# Nanobody design against a DUF2314 domain-containing protein

The target was a DUF2314 domain-containing protein from Reichenbachiellaceae.

Target sequence: MPKFLRLYNMYSSDSTWTFYVKYGFENSETTEHMWVNLLQTEPSFLGILDNIPQVVTHVSYLDTIEFSSNAVEDFIVYHGDTLIMGDYLTVAHELLNN

Starting nanobody, numbered sequentially along the chain: EVQLVESGGGLVQPGGSLRLSCTASGMSDDKYTMGWYRQAPGNQRELAATINDDYRIYYADSVKGRFTISRDKNTVYLQMNSLKPEDTAVYYCHLYLLGGTRAHGQYWGQGTQVTVSS

The predicted pose of the binder on its target:
Amino acid sequence: MPKFLRLYNMYSSDSTWTFYVKYGFENSETTEHMWVNLLQTEPSFLGILDNIPQVVTHVSYLDTIEFSSNAVEDFIVYHGDTLIMGDYLTVAHELLNN
Amino acid sequence: EVQLVESGGGLVQPGGSLRLSCTASGMSDDKYTMGWYRQAPGNQRELAATINDDYRIYYADSVKGRFTISRDKNTVYLQMNSLKPEDTAVYYCHLYLLGGTRAHGQYWGQGTQVTVSS
């Protein structure tokens, strides 16, 4: 988390940098884990939902989502097409599910 | 290339109203979220309101009940009522569009000044 936030604070105004967080969206039965493009950390964490929900119905693709940093499960950071943060397995998994 | 053109800013007394508009062009897809951010001197830019391609809306708590966002295809509006001095800021139109690679396009307007002063 601290490295991710340092990169965000440094580069978030540069449109060639892209910041994703993985967040668990719960209904009464299950949790659906989806990626959110981070837009803001202050005064609260806001991002745009960049996955199409398959199970939960309370959020939709391209919604603005307010969330707690404590509930963030994973991170990906790109500069252009270059992976800056995130592991190889996580990125490969994302590509296979898209 | 995506371009955003804002208008509607100005000077208004406390309790007054202003209507901002922003027209987007050059998008490669019809699925994008538009919104308004604002930045007061010495502060970070903060989100005020967004509206997605399916017309689903988010408001920041600081503007909820006073500001109304609406959208007609590629044009977004922000009706600002009951304006307070703390609403004084440069207001930026924002567009989030999925890019052609893993990078996603965020696009910003030039900004329009809103000043609330007696």
């Amino acid at each position: 988390m601290p490295k991710f936030l340092r990169l965000y604070n440094m580069y978030s105004s540069d449109s060639t940098w892209t910041f994703y967080v993985k967040y668990g969206f719960e209904n009464s039965e299950t949790t659906e884990h989806m990626w959110v493009n981070l837009l803001q950390t202050e005064p609260s964490f806001l991002g745009i939902l960049d996955n199409i929900p398959q199970v939960v119905t309370h959020v939709s693709y391209l919604d603005t989502i307010e969330f707690s940093s404590n509930a963030v499960e994973d991170f990906i950071v790109y500069h252009g097409d270059t992976l800056i943060m995130g592991d190889y397995l996580t990125v490969a998994h994302e590509l296979l599910n898209n | 290339e995506v371009q955003l053109v804002e208008s509607g800013g100005g000077l208004v007394q406390p309790g007054g109203s202003l209507r901002l508009s922003c027209t987007a062009s050059g998008m490669s897809d019809d699925k994008y979220t538009m919104g308004w951010y604002r930045q007061a001197p010495g502060n970070q830019r903060e989100l005020a309101a967004t509206i997605n391609d399916d017309y689903r809306i988010y408001y920041a708590d600081s503007v909820k009940g006073r500001f109304t966002i609406s959208r007609d295809k590629n044009t977004v509006y922000l009706q600002m009522n009951s304006l307070k001095p703390e609403d004084t800021a440069v207001y930026y139109c924002h567009l989030y569009l999925l890019g052609g690679t893993r990078a996603h396009g965020q696009y910003w307007g030039q900004g329009t000044q809103v000043t609330v002063s007696s």

All structures and binding outcomes described here were predicted by computation, not measured.

## Round 1: p.Tyr96Arg + p.Leu98Tyr

In the binder's CDR3, Tyr96 hydrogen-bonded to target Asn37 and packed against Asn37, Ile48 and Leu62, while Leu98 only grazed target Asp50 and Tyr61. The variant ranked far lower than the starting design, which remained the baseline. It could not be placed reliably on the target. Putting a charge where a ring had covered hydrophobic residues may have contributed.

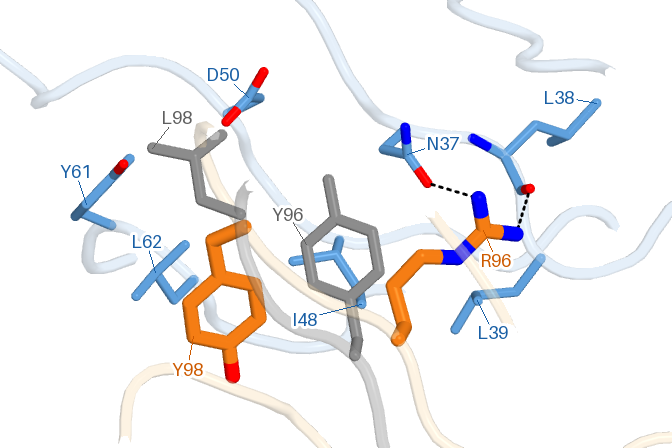
p.Tyr96Arg + p.Leu98Tyr near target Asn37, Ile48, Asp50, Tyr61 and Leu62, with old side chains gray, new ones orange and target residues blue. Here and below, any dashes link polar atoms that lie close in one sampled model; only those that persist from model to model count as bonds in the text.

## Round 2: p.Asp53Asn + p.Tyr58His

In CDR2, Asp53 brushed target Tyr61 and Leu62, and Tyr58 lay against target Leu46 and Thr64, hydrogen-bonding to Glu66. This pair ranked far higher and became the baseline.

Asn53 stayed peripheral, and His58 kept the Thr64 and Glu66 contacts. The pose shifted: framework Tyr37 reached target Leu39 and framework Gln44 hydrogen-bonded to target Thr41, while binder Tyr96 lost its bond to target Asn37. The new framework contacts may explain the gain, though neither substitution was tested alone.

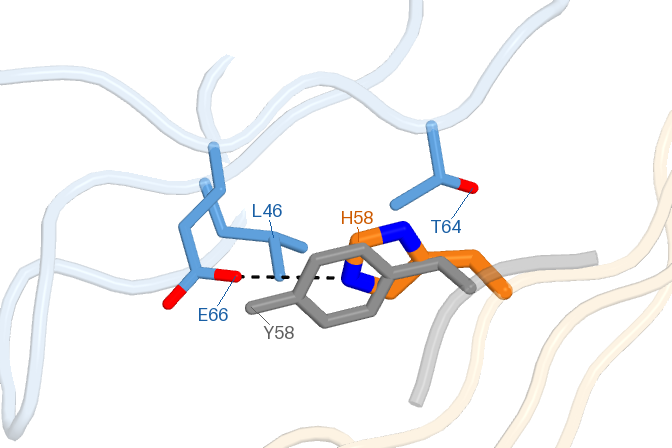
p.Tyr58His beside target Leu46, Thr64 and Glu66.

## Round 3: p.Gln106Asn

CDR3 Gln106 formed a hydrogen bond with the backbone of target Trp17. Shortening it was predicted to stabilize the complex, and the substitution was carried forward. Asn106 bonded to target Asn37 instead. The shorter amide probably suited this partner and had less flexibility to lose on binding.

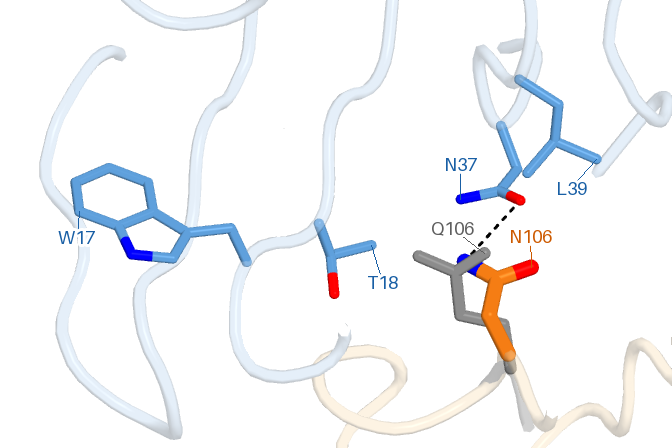
p.Gln106Asn among target Trp17, Thr18, Asn37 and Leu39.

## Round 4: p.Tyr96Ile + p.Leu98Ile

Binder Tyr96 now packed against target Asn37, Ile48, Asp50 and Leu62 and hydrogen-bonded to Asp50; Leu98 still skimmed target Asp50 and Tyr61. The variant was expected to be a much weaker binder and was dropped.

Ile96 reached only target Asn37 and Ile48, and Ile98 settled against target Tyr61. Binder Thr33, Ala103 and Asn106 also lost contacts. A branched aliphatic side chain apparently could not cover the same surface as the ring.

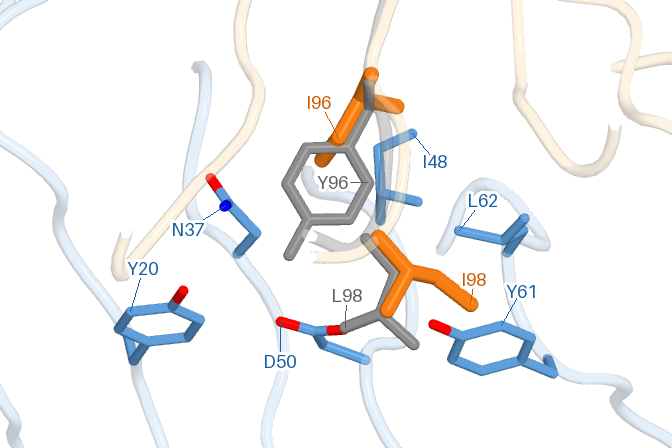
p.Tyr96Ile + p.Leu98Ile with target Asn37, Ile48, Asp50, Tyr61 and Leu62.

## Round 5: p.Leu98Arg + p.Arg102Pro

Leu98 had little contact with the target. Arg102, also in CDR3, formed a salt bridge with target Asp50, bonded to the Leu95 backbone, packed against Leu96 and used its own backbone to bond to Tyr20. The variant ranked higher and replaced the baseline.

Arg98 took over the interactions with target Asp50 and the Leu95 backbone. Pro102 kept the backbone bond and nestled among target Tyr20, Tyr78, Leu95 and Leu96. Together they plausibly preserved the polar contacts while adding hydrophobic packing.

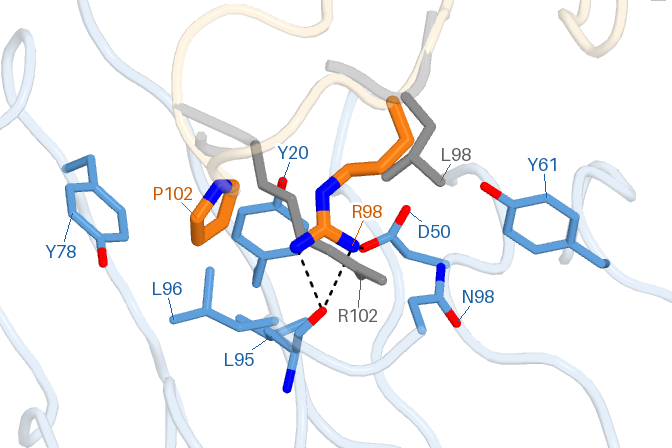
p.Leu98Arg + p.Arg102Pro near target Tyr20, Asp50, Tyr78, Leu95 and Leu96.

## Round 6: p.His58Trp + p.Pro102Thr

His58 contacted target Thr64 and Glu66, and Pro102 sat against the target's tyrosines and leucines. These substitutions were predicted to destabilize the complex and were not kept.

Trp58 packed against target Leu46 and Thr64 without bonding to Glu66, and Thr102 merely brushed target Asp81. Despite new contacts from binder Tyr37 and Trp108, the framework lost its packing on target Leu39 and its bonds to Thr41. The bulky indole may have disturbed the framework's seating, but its effect was not isolated.

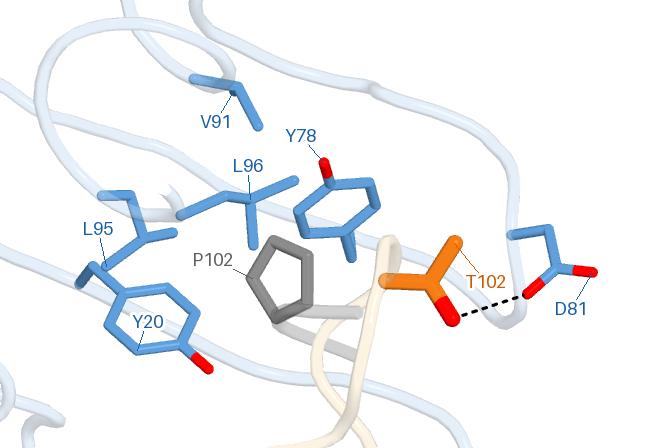
p.Pro102Thr with target Tyr20, Tyr78, Asp81, Leu95 and Leu96.

## Round 7: p.Thr50Gln + p.Tyr96Arg

CDR2 Thr50 hydrogen-bonded to target Thr64. Binder Tyr96 retained its broad packing and bonded to target Tyr20 and Asp50. The design ranked lower, so the baseline stood.

Gln50 lost its hydrogen bond. Arg96 formed a salt bridge with target Asp50 and bonded to Asn37, but left Leu62, as did binder Asn52. The added polar contacts evidently did not offset these losses.

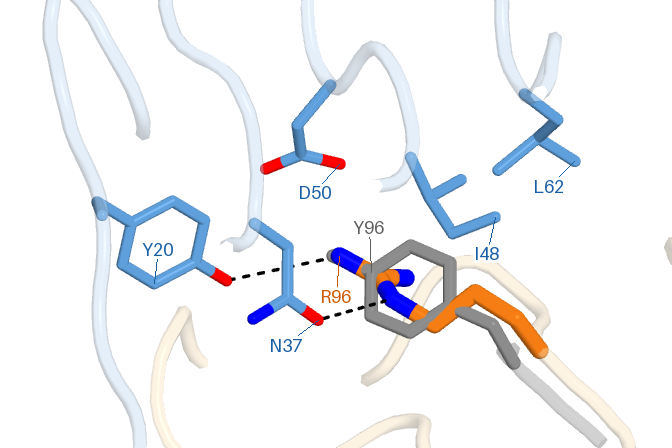
p.Tyr96Arg among target Tyr20, Asn37, Ile48, Asp50 and Leu62.

## Round 8: p.Tyr96Val + p.Asn106Val

Both original binder residues contacted target Asn37, Tyr96 as part of its wider patch and Asn106 through a hydrogen bond. A much weaker binder was expected from this pair, and it was discarded.

Val96 packed only against target Ile48, and Val106 made little contact. Binder Thr33 and Asn52 lost packing too. The valines were probably too short for this surface, and their side chains could not form hydrogen bonds.

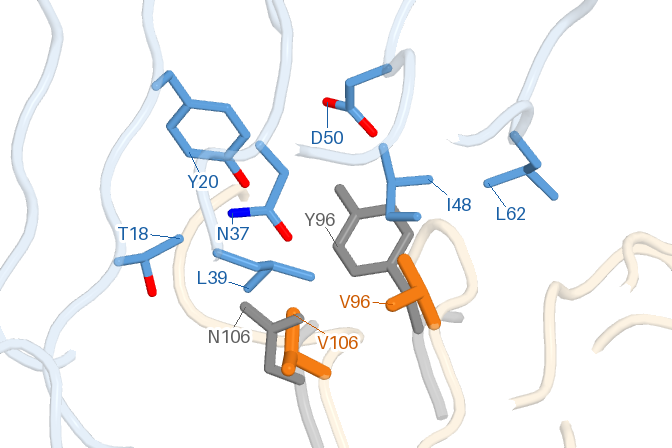
p.Tyr96Val + p.Asn106Val near target Asn37, Leu39, Ile48 and Leu62.

## Round 9: p.Tyr96Phe + p.Arg98Gln

Binder Tyr96 bonded to target Tyr20 and Asp50 through its hydroxyl, and Arg98 engaged target Asp50 and the Leu95 backbone. The variant ranked about level with the baseline, which was retained.

Phe96 preserved all the ring's packing, and Gln98 hydrogen-bonded to target Asp50. This suggested that the ring mattered more than its hydroxyl, and that a neutral donor could replace the salt bridge.

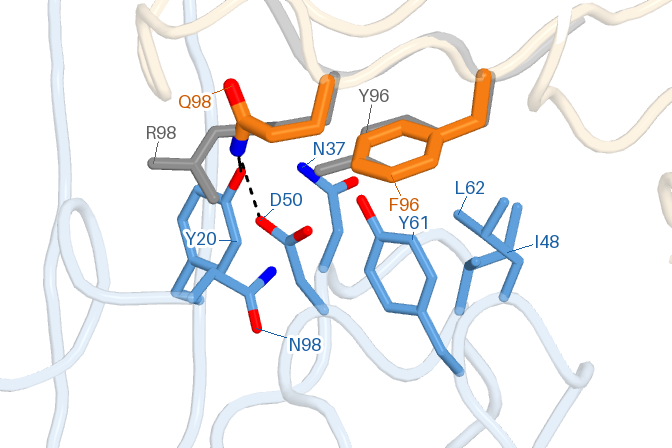
p.Tyr96Phe + p.Arg98Gln with target Tyr20, Asn37, Ile48, Asp50 and Leu62.

## Round 10: p.Thr33Met + p.Arg98His

CDR1 Thr33 packed against target Ile48 and bonded to the Leu62 backbone, while Arg98 paired with target Asp50. The combination was predicted to destabilize the complex and was set aside.

Met33 kept only the packing, His98 hydrogen-bonded to target Asp50, and binder His104 lost its bond to target Asp81. Since Gln98 had been tolerated with a similar contact, the missing threonine hydroxyl was a plausible, unconfirmed cause.

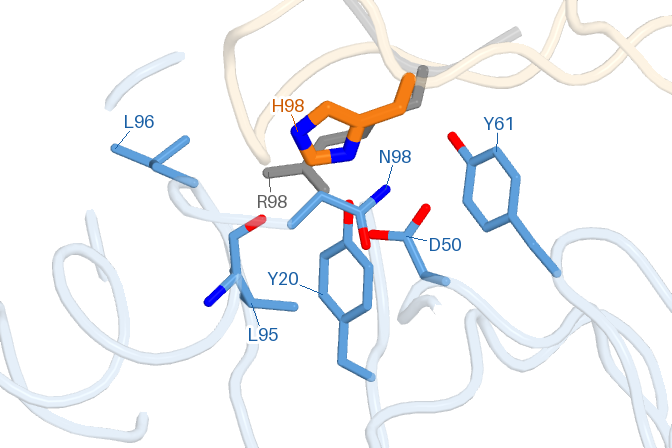
p.Arg98His near target Asp50, Tyr61, Leu95 and Leu96.

## Round 11: p.Arg56Asn + p.Tyr96His

CDR2 Arg56 formed a salt bridge with target Asp63, and binder Tyr96 spanned the patch around target Ile48. Predicted stability was essentially unchanged, as was the baseline.

Asn56 hydrogen-bonded to target Asp63. His96 packed against target Asn37 and Ile48 and bonded to Asp50, while binder Arg98 traded its salt bridge for a bond to that aspartate's backbone. A smaller aromatic ring seemed adequate, and neither salt bridge appeared essential.

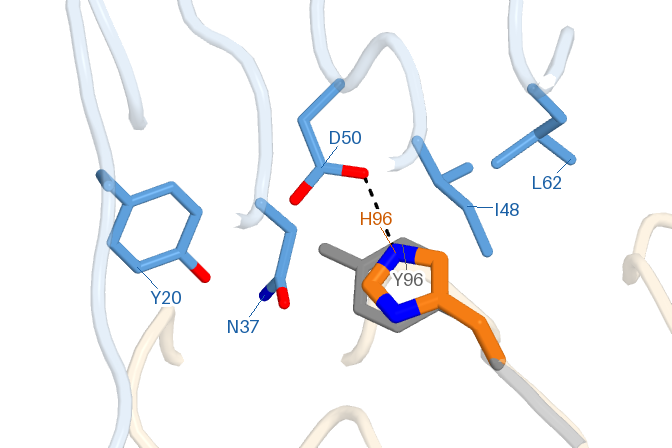
p.Tyr96His among target Tyr20, Asn37, Ile48, Asp50 and Leu62.

## Round 12: p.Tyr32Met + p.Tyr96Gly

CDR1 Tyr32 only grazed target Leu62, whereas Tyr96 packed against it and its neighbors. The variant ranked far below the baseline and was abandoned. No dependable binding arrangement emerged. Glycine probably left a gap and loosened CDR3, although Met32 may also have played a part.

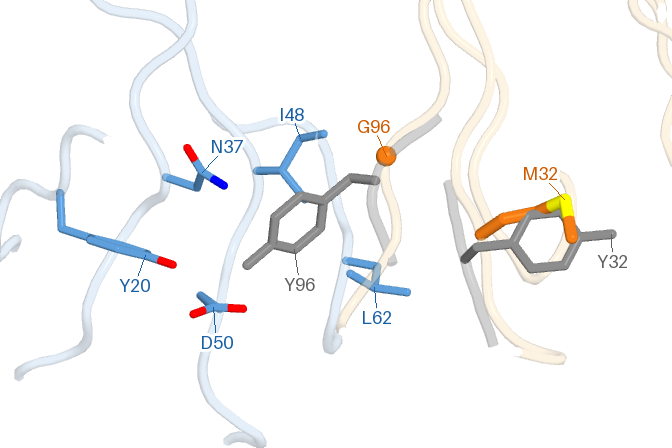
p.Tyr32Met + p.Tyr96Gly near target Asn37, Ile48, Asp50 and Leu62.

## Round 13: p.Pro102Asp + p.Ala103Val

Pro102 packed against the target's tyrosines and leucines and made a backbone bond to Tyr20; neighboring Ala103 touched target Tyr78. The design was expected to bind about as well as the baseline and was not adopted.

Asp102 had no persistent contact, but Val103 took over the backbone bond and kept the Tyr78 packing. Binder His104 gained a bond to the target Gly80 backbone. The loop apparently compensated by rearranging.

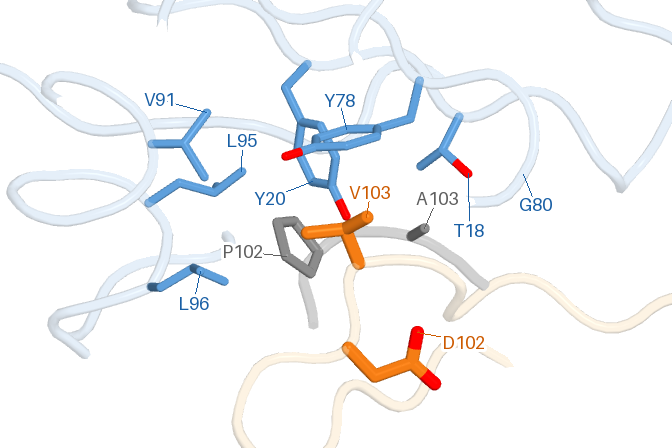
p.Pro102Asp + p.Ala103Val with target Tyr20, Tyr78, Gly80 and Leu95.

## Round 14: p.Lys31Val + p.His94Asn

CDR1 Lys31 lay at the fringe of target Leu62, and CDR3 His94 packed against target Leu39. The ranking hardly moved, and the baseline stayed.

Val31 gained packing on target Tyr61, while Asn94 largely withdrew from target Leu39 and binder Thr33 lost target Ile48. These changes may have cancelled out.

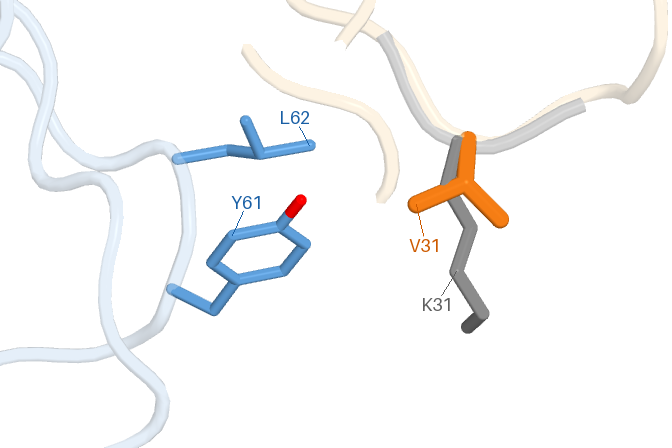
p.Lys31Val beside target Tyr61 and Leu62.

## Round 15: p.His58Tyr + p.His104Arg

His58 contacted target Thr64 and Glu66, and CDR3 His104 packed against target Gly80 and bonded to Asp81. The pair was predicted to leave stability much the same and was not carried forward.

Tyr58 kept its hydrogen bond and added packing on target Leu46 and Glu66, whereas Arg104 made only glancing contacts. Either the effects balanced or neither mattered much, so histidine was not clearly preferred at binder position 58.

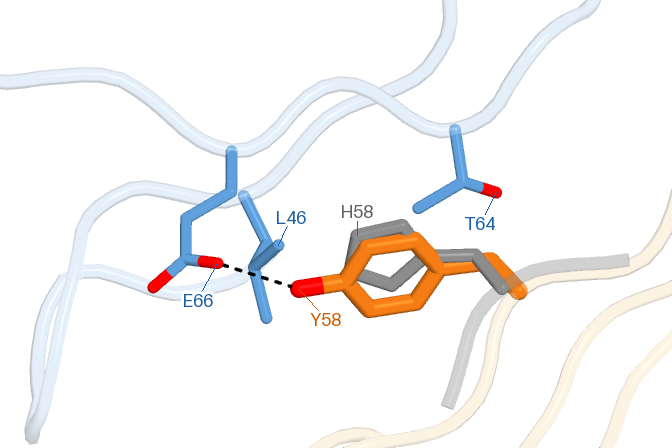
p.His58Tyr with target Leu46, Thr64 and Glu66.

## Round 16: p.Tyr96Phe + p.Pro102Ile

Binder Tyr96 and Pro102 each occupied a largely hydrophobic patch and hydrogen-bonded to target Tyr20. The variant ranked alongside the baseline without displacing it.

Both Tyr20 bonds disappeared, as did the bond from position 96 to target Asp50. Phe96 again preserved the packing, and Ile102 lay against target Tyr20, Tyr78, Val91 and Leu95. Nonpolar contact seemed sufficient at both sites.

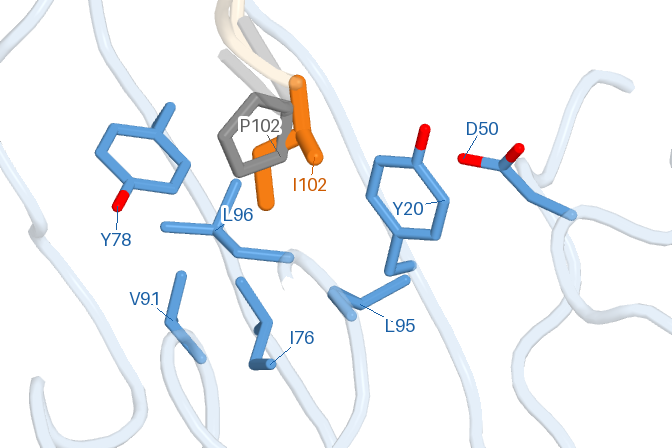
p.Pro102Ile among target Tyr20, Tyr78, Val91, Leu95 and Leu96.

## Resulting design

The best design came from round 5 and ranked far higher than the start, with a confidently predicted interface. It carried p.Asp53Asn + p.Tyr58His + p.Leu98Arg + p.Arg102Pro + p.Gln106Asn.

Final sequence: EVQLVESGGGLVQPGGSLRLSCTASGMSDDKYTMGWYRQAPGNQRELAATINNDYRIHYADSVKGRFTISRDKNTVYLQMNSLKPEDTAVYYCHLYLRGGTPAHGNYWGQGTQVTVSS

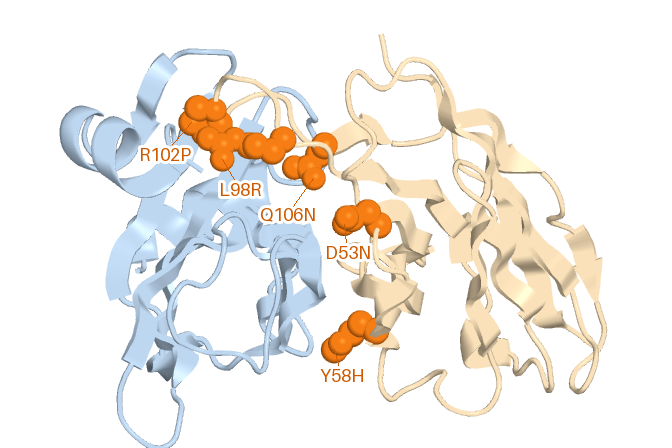
The final complex, with the target pale blue, the binder pale orange and side chains that differ from the start as orange spheres.

## What the predictions favored

The clearest preference was for an aromatic ring at binder position 96, over target Asn37 and Ile48. Tyr, Phe and His were tolerated, whereas every variant with Arg, Ile, Val or Gly ranked lower, though each carried a second substitution. Asn106, bonding to target Asn37, was the only gain isolated to one substitution.

Elsewhere in CDR3, the predictions favored a hydrogen-bond donor at 98 near target Asp50, with charge optional. Pro or Ile at 102 suited target Tyr20, Tyr78 and Leu95, although Asp was tolerated alongside Val103.

In CDR2, Arg or Asn at 56 served target Asp63, and His or Tyr at 58 served target Glu66. Framework Tyr37 and Gln44, against target Leu39 and Thr41, accompanied the largest gain. The predictions argued, more tentatively, against Trp58 and against replacing Thr33 or Thr50 with longer side chains that lost the hydrogen bonds to target Leu62 and Thr64.